# Mutating a minibinder against a Megamonas transposase/invertase

The target was a TIGR01784 family transposase/invertase from Megamonas, possibly a single domain of it.

Target sequence: MNNPVIKEALNYEMVFSQDEIKRRQYEIQEKAIRDYNSTILYNRQKGLKEGLEKGLKKGAEDKAIEIALKMLENGSDVNFIADVTGLSIEKINEIKK

Starting minibinder: MPPVTRRDIDLARELTREARAIFEEIARELAGRGPDPLETALDIVRELDRNLAAVDRWEREALG

A model of the two together, with the target as the first chain:
């Protein structure tokens, strides 16, 4: 066991094992960072998509209400307003006030 | 008095076309950002086209 060549070989094997552990640690850490960044980008993209969809639907509803109000101010028939705006008669009656 | 006048028809058509132009421009701006917001904007434009068709139907039936 005290042969210098054997001791050097065992030390080299131990150093190699330490380098492998460090390399695997970097690989695990780098993968975790990539997975975290991909999750953040996915959640941000999903939030922007959902916000745009909600904003478009709200904008369309608000525009239909605006049109109905202008037609009510003109004295237009409620059944006509409902048919051409897509709003329910119930909704149109709520906005008359 | 008829329930729907030429003024009613012209106002509805004008306002609906103005709304359509807004959402068509929004759809054009969303082109290339992915499909889902674009499809929502296009669905709104299609609904406004149905509303314009309703205006045309009322014009035919009420005014000839």
């Amino acid at each position: 066991m005290n042969n210098p060549v054997i001791k050097e070989a065992l030390n080299y094997e131990m150093v190699f094992s330490q380098d492998e552990i460090k390399r695997r640690q970097y690989e695990i850490q780098e993968k975790a960072i990539r997975d975290y960044n991909s999750t953040i980008l996915y959640n941000r993209q999903k939030g922007l998509k959902e916000g745009l969809e909600k904003g478009l639907k709200k904008g369309a509803e608000d525009k239909a209400i605006e049109i109905a109000l202008k037609m009510l101010e003109n004295g237009s028939d409620v059944n006509f307003i409902a048919d051409v705006t897509g709003l329910s008669i119930e909704k149109i009656n709520e906005i008359k006030k | 008095m008829p329930p729907v006048t030429r003024r009613d028809i012209d106002l509805a058509r004008e306002l609906t076309r103005e709304a359509r132009a807004i959402f068509e421009e929004i759809a054009r701006e969303l082109a290339g950002r992915g499909p889902d917001p674009l499809e929502t904007a296009l669905d709104i434009v299609r609904e406004l086209d149905r509303n314009l068709a309703a205006v045309d139907r009322w014009e035919r039936e009420a005014l000839g």

All structures and outcomes described here came from computational predictions, and none was measured in an experiment.

## The binder's surface and the patch around target F80

The first step was E24->A, and all told, the variant was predicted to bind about as well as the starting design. Neither glutamate nor alanine at this spot in the binder's first helix kept up any contact with the target, which probably explains the indifference. The starting design remained the running best.

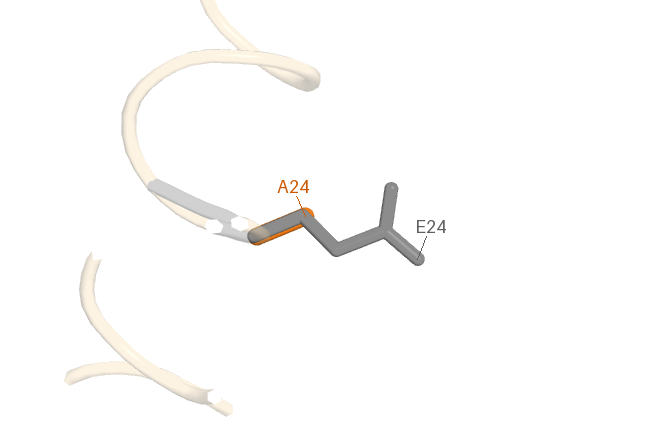
E24->A, with the old side chain in gray and the new one in orange; target residues, blue in close-ups, are too distant to appear here. Throughout, dashed lines are the polar contacts of just the one model drawn; the text goes by what most predictions agree on, which may be fewer bonds.

Next came A12->R, and its predicted binding was easy to sum up: far worse. In the first helix, A12 had nestled against target M71 and F80, whereas the arginine variant could not be placed reliably on the target. A long, charged side chain probably did not fit where a methyl group had met two hydrophobic residues.

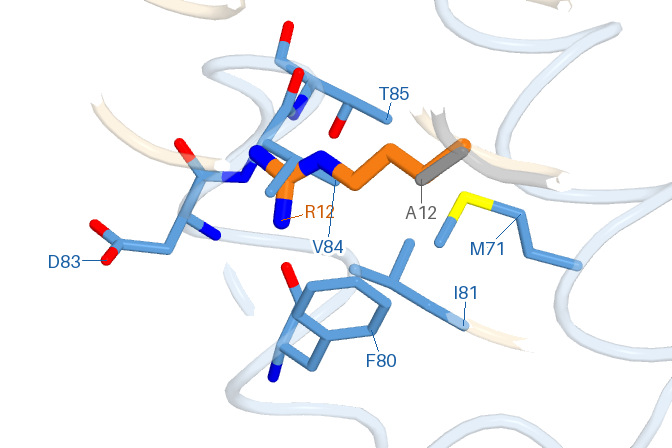
A12->R, with the variant laid onto the earlier design's pose near target M71, F80 and V84.

The V55->W variant was expected to bind much less avidly than the running best. V55, in the binder's second helix, had rested on target V84, a pairing of compact hydrophobic side chains. No trustworthy bound arrangement emerged with tryptophan, so crowding by its large ring is a plausible cause but only an inference.

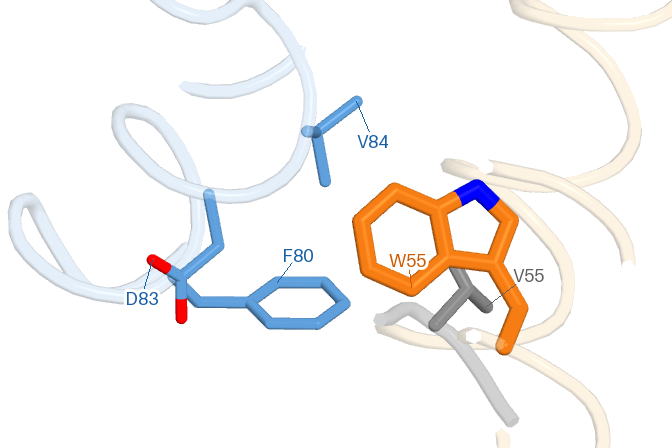
V55->W beside target F80, D83 and V84.

With W58->M, predicted affinity was compromised. The second-helix tryptophan had lain against target N79, F80 and D83, and hydrogen-bonded to D83. Methionine still touched F80 and D83, but it lost N79, and its side chain has no donor for that bond. Contacts also shifted elsewhere: binder M1, P2 and A12 gained packing, while N51 and A54 lost some. The broad ring and its NH group both seem to have been useful.

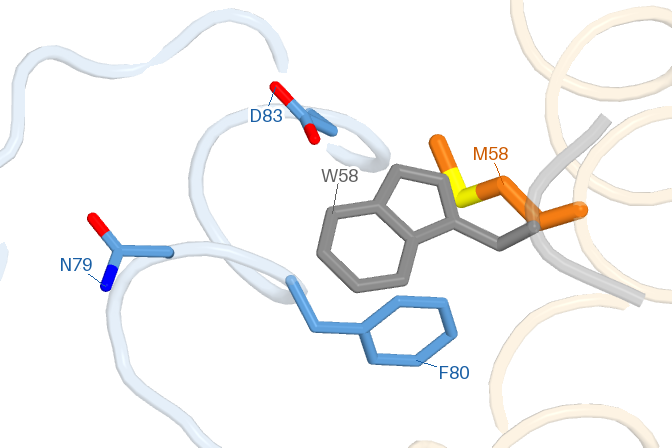
W58->M beside target N79, F80 and D83.

When A12->Y was applied, modelled binding went down sharply. As with arginine, no dependable complex replaced the one in which alanine met target M71 and F80. Tyrosine is uncharged, so the two results together point to size as the likely problem.

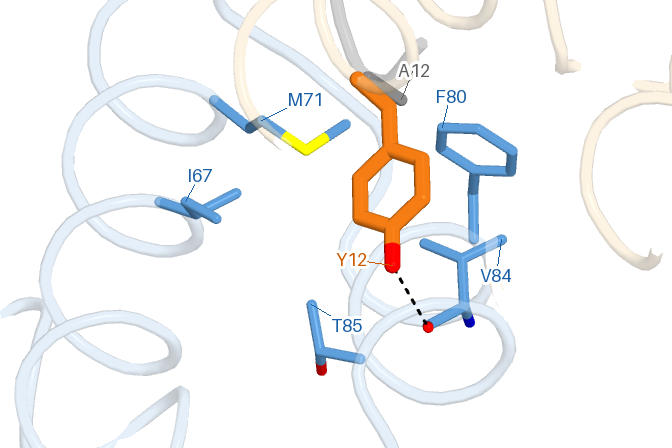
A12->Y among target I67, M71, F80, V84 and T85.

## The middle of the binder's helices

For A19->Y, computed affinity was lower than that of the running best. In the first helix, A19 had touched target K63. Tyrosine kept that contact, added target A60 and I67, and hydrogen-bonded to the A60 backbone. Farther along, however, binder D36 lost its packing and salt bridge with target K49. Making room for the ring may have cost more than the local gains were worth.

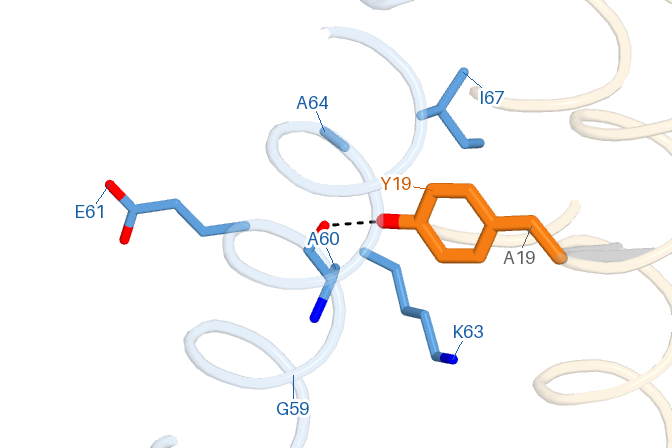
A19->Y with nearby target residues, including A60, K63 and I67.

On balance, the N51->F variant was predicted to bind much like the running best. The second-helix asparagine had touched target V84 and T85 and hydrogen-bonded to the V84 backbone. Phenylalanine gave up the bond but extended the packing to target G86, while binder A54 lost touch with V84. The gains and losses apparently cancelled, and the starting design stayed in place.

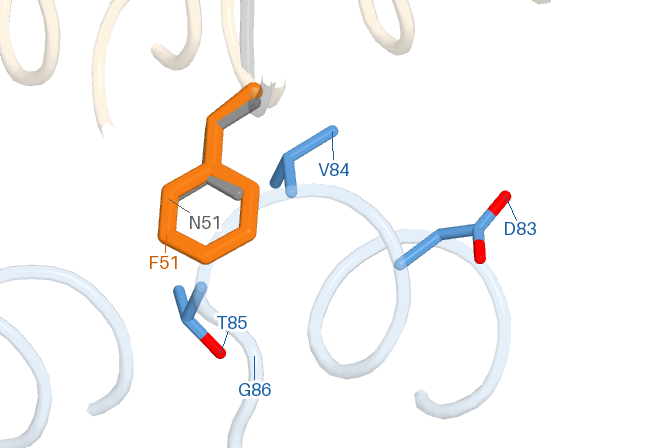
N51->F beside target D83, V84, T85 and G86.

## Around the turn between the helices

In a word, the binding prediction for P37->A was better. Near the start of the second helix, proline had contacted target K49 and L52, and alanine kept only L52, so the contacts do not explain the gain. Alanine may have let the backbone settle more comfortably than the rigid proline ring allowed. This variant became the running best.

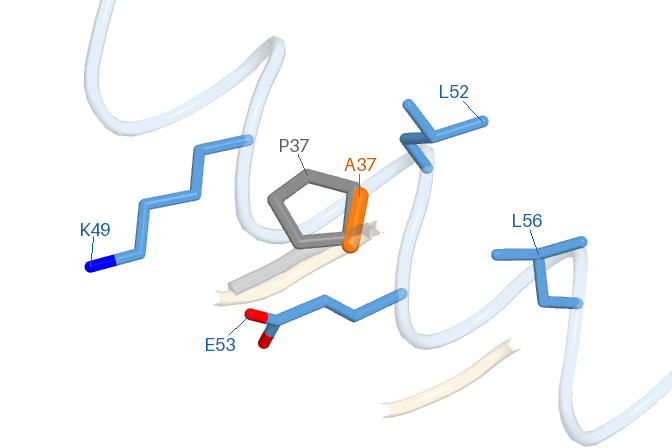
P37->A facing target K49, L52, E53 and L56.

Adding I26->A gave a variant expected to bind more avidly than the running best. The first-helix isoleucine had leaned on target L56. Alanine instead touched target I6, far away in sequence, while binder L30 gained contact with target L52 and L56. Trimming the branched side chain may have let this end of the binder sit differently. The mutation was carried forward with P37->A.

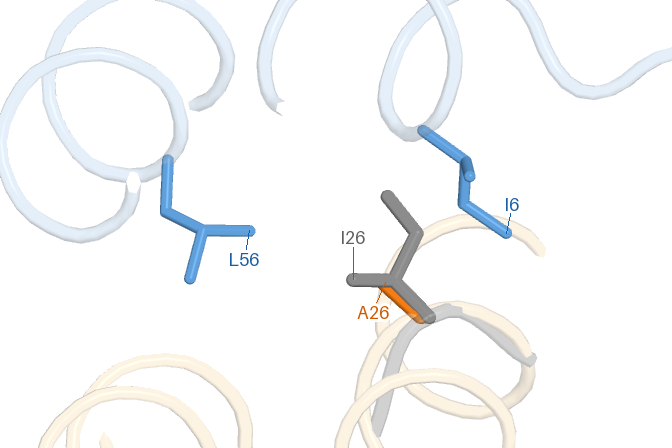
I26->A near target I6 and L56, with the old binder laid onto the new pose.

With G34->D, predicted affinity improved. The glycine in the binder's connecting loop had no lasting target contact, and aspartate only grazed target L52. Meanwhile, binder F23 lost a contact with target K63, and binder L30 eased away from target L52 and L56. These changes do not account for the result, though aspartate may have steadied a flexible loop. The running best now carried P37->A, I26->A and G34->D.

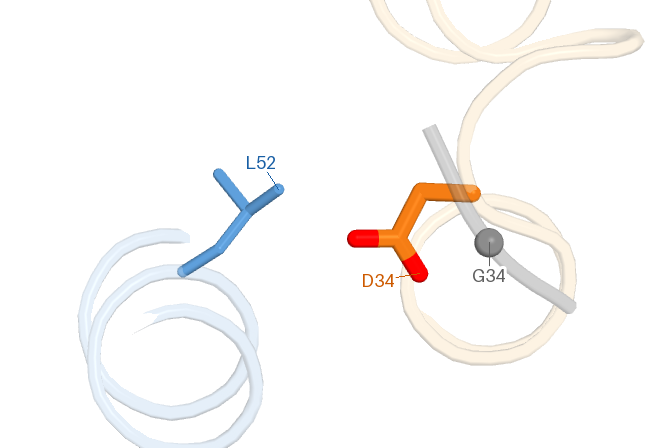
G34->D near target L52.

## The first helix and the binder's ends

Once F23->V was applied, modelled binding went down. Phenylalanine had reached from the first helix to target L56, G59 and A60, whereas valine made no persistent contact. Glycine and alanine leave a shallow stretch on a helix where a flat ring can lie, and valine was probably too short to reach it.

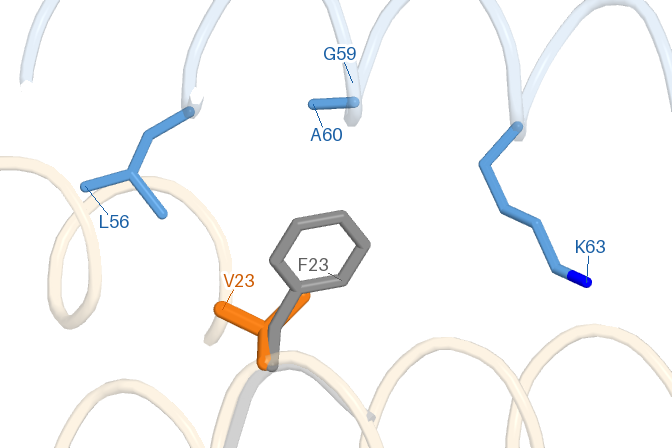
F23->V opposite target L56, G59, A60 and K63.

For D8->Y, computed affinity was far lower than that of the running best. Early in the first helix, aspartate had hydrogen-bonded to target N74 and S76 while touching S76 and F80. Tyrosine kept that packing and reached target G75, but traded the original bonds for one to the G75 backbone. The short carboxylate seems to have matched this polar spot much better than a long aromatic side chain.

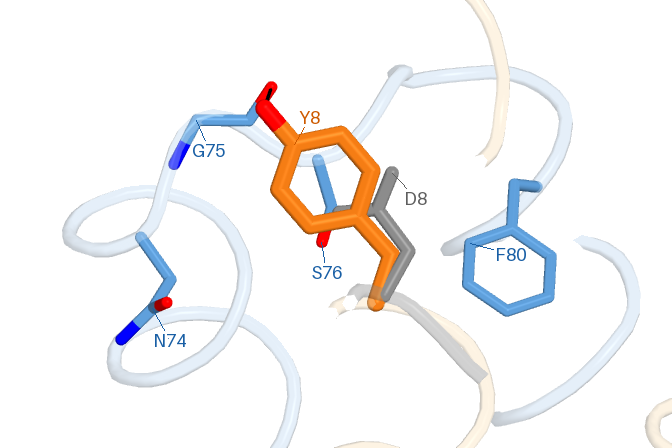
D8->Y near target N74, G75, S76 and F80, with the old binder laid onto the new pose.

Overall, the A62->N variant showed no clear difference in predicted binding. This position lay near the end of the second helix, where neither residue engaged the target consistently, so the added amide presumably had little to offer. The mutation was not kept.

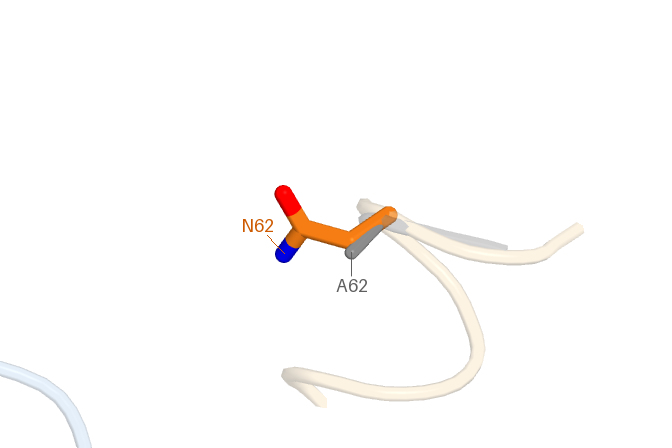
A62->N, with no target residue near enough to be drawn.

## Along target L52 and L56

For A37->M, the one-word summary of predicted binding was worse. Alanine had touched only target L52, while methionine spread across L52, E53 and L56. The extra contact did not pay, perhaps because the longer side chain crowded the helices or shielded the charged E53 from water.

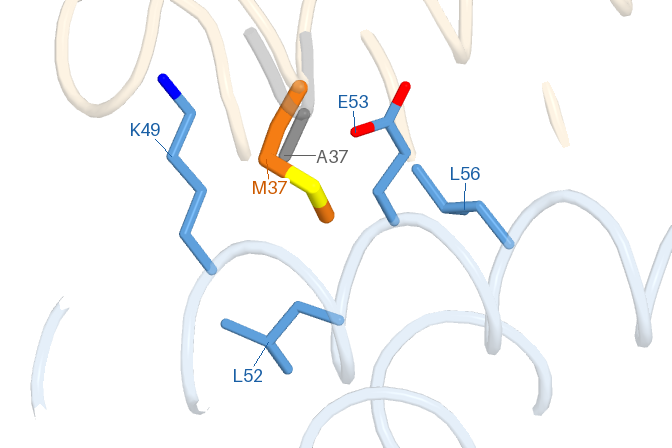
A37->M facing target K49, L52, E53 and L56.

The A37->F variant was also expected to bind less avidly than the running best. The ring kept alanine's contact with target L52 and added the charged K49 and E53, and binder F23 regained target K63. With alanine ahead of proline, methionine and phenylalanine, this position appeared to prefer a small, helix-friendly residue.

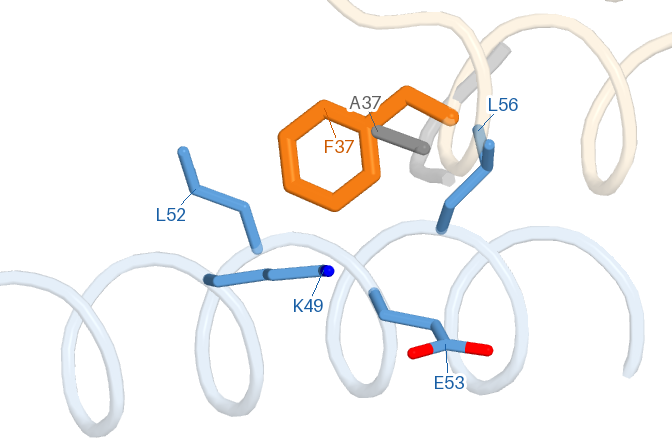
A37->F beside target K49, L52, E53 and L56.

With L30->F, predicted affinity was essentially unaltered. Late in the first helix, leucine had only brushed target L52 and L56. Phenylalanine settled against both, but binder A37 lost its contact with L52. The ring may simply have redistributed the hydrophobic packing, and leucine was retained.

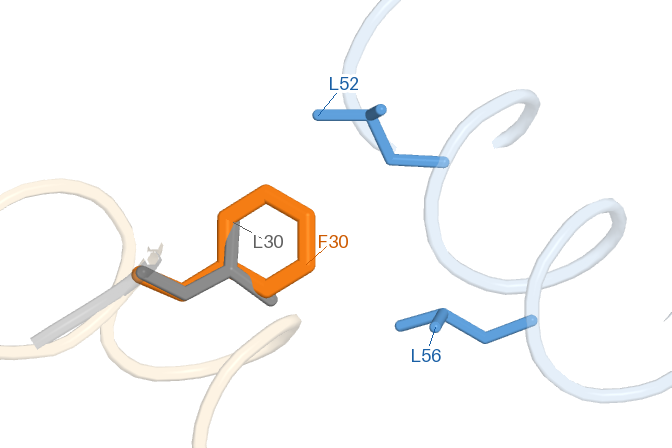
L30->F next to target L52 and L56.

When I44->K was introduced, modelled binding dropped. The second-helix isoleucine had covered target L56 and A60, and lysine kept only A60. Binder F23 also lost target G59, although binder L30 gained target L52. A flexible, charged side chain was probably a poor substitute in this nonpolar cluster.

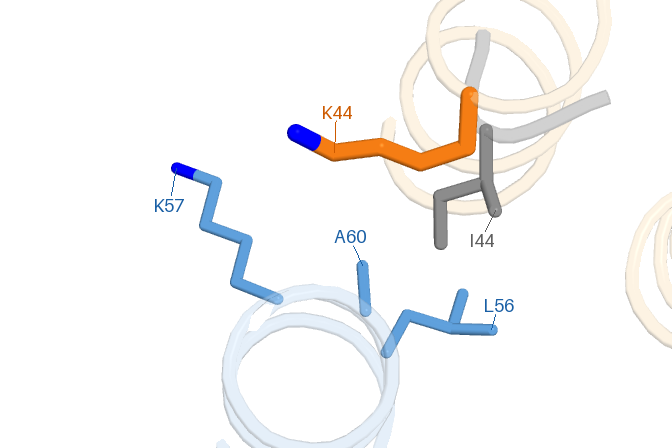
I44->K opposite target L56, K57 and A60.

## The whole interface

The best design overall combined I26->A, G34->D and P37->A. It was predicted to bind far better than the starting design, and its interface was modelled with confidence.

Final sequence: MPPVTRRDIDLARELTREARAIFEEAARELAGRDPDALETALDIVRELDRNLAAVDRWEREALG

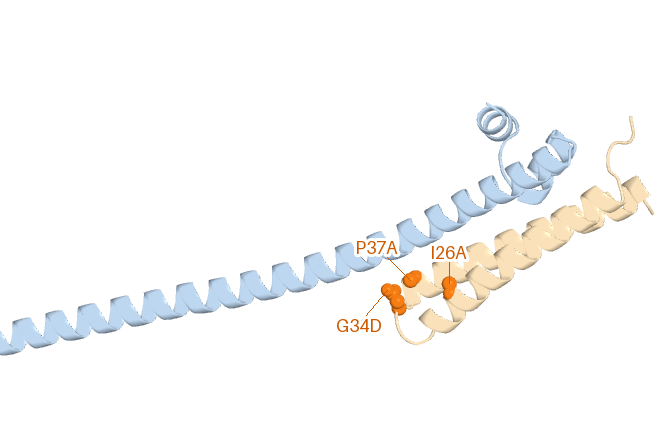
The final complex, with the target in pale blue, the binder in pale orange and the side chains that differ from the start as orange spheres.

The predictions favor a binder that covers two hydrophobic regions of this target. Around target M71, F80 and V84, they favor a tiny side chain at binder position 12, a compact hydrophobic one at 55, and tryptophan at 58, which also hydrogen-bonds to target D83. At the edge of that patch, aspartate at binder position 8 supplies hydrogen bonds to target N74 and S76. Around target L56, G59 and A60, they favor an aromatic ring at binder position 23 and a nonpolar residue such as isoleucine at 44.

Elsewhere on the binder, the predictions prefer alanine at 19, 26 and 37 and aspartate at 34, while positions 24, 30, 51 and 62 tolerated the substitutions tried. They disfavor added bulk at 8, 12, 19, 37 and 55, even where it creates new contacts, along with losing the rings at 23 and 58 or placing a positive charge at 44.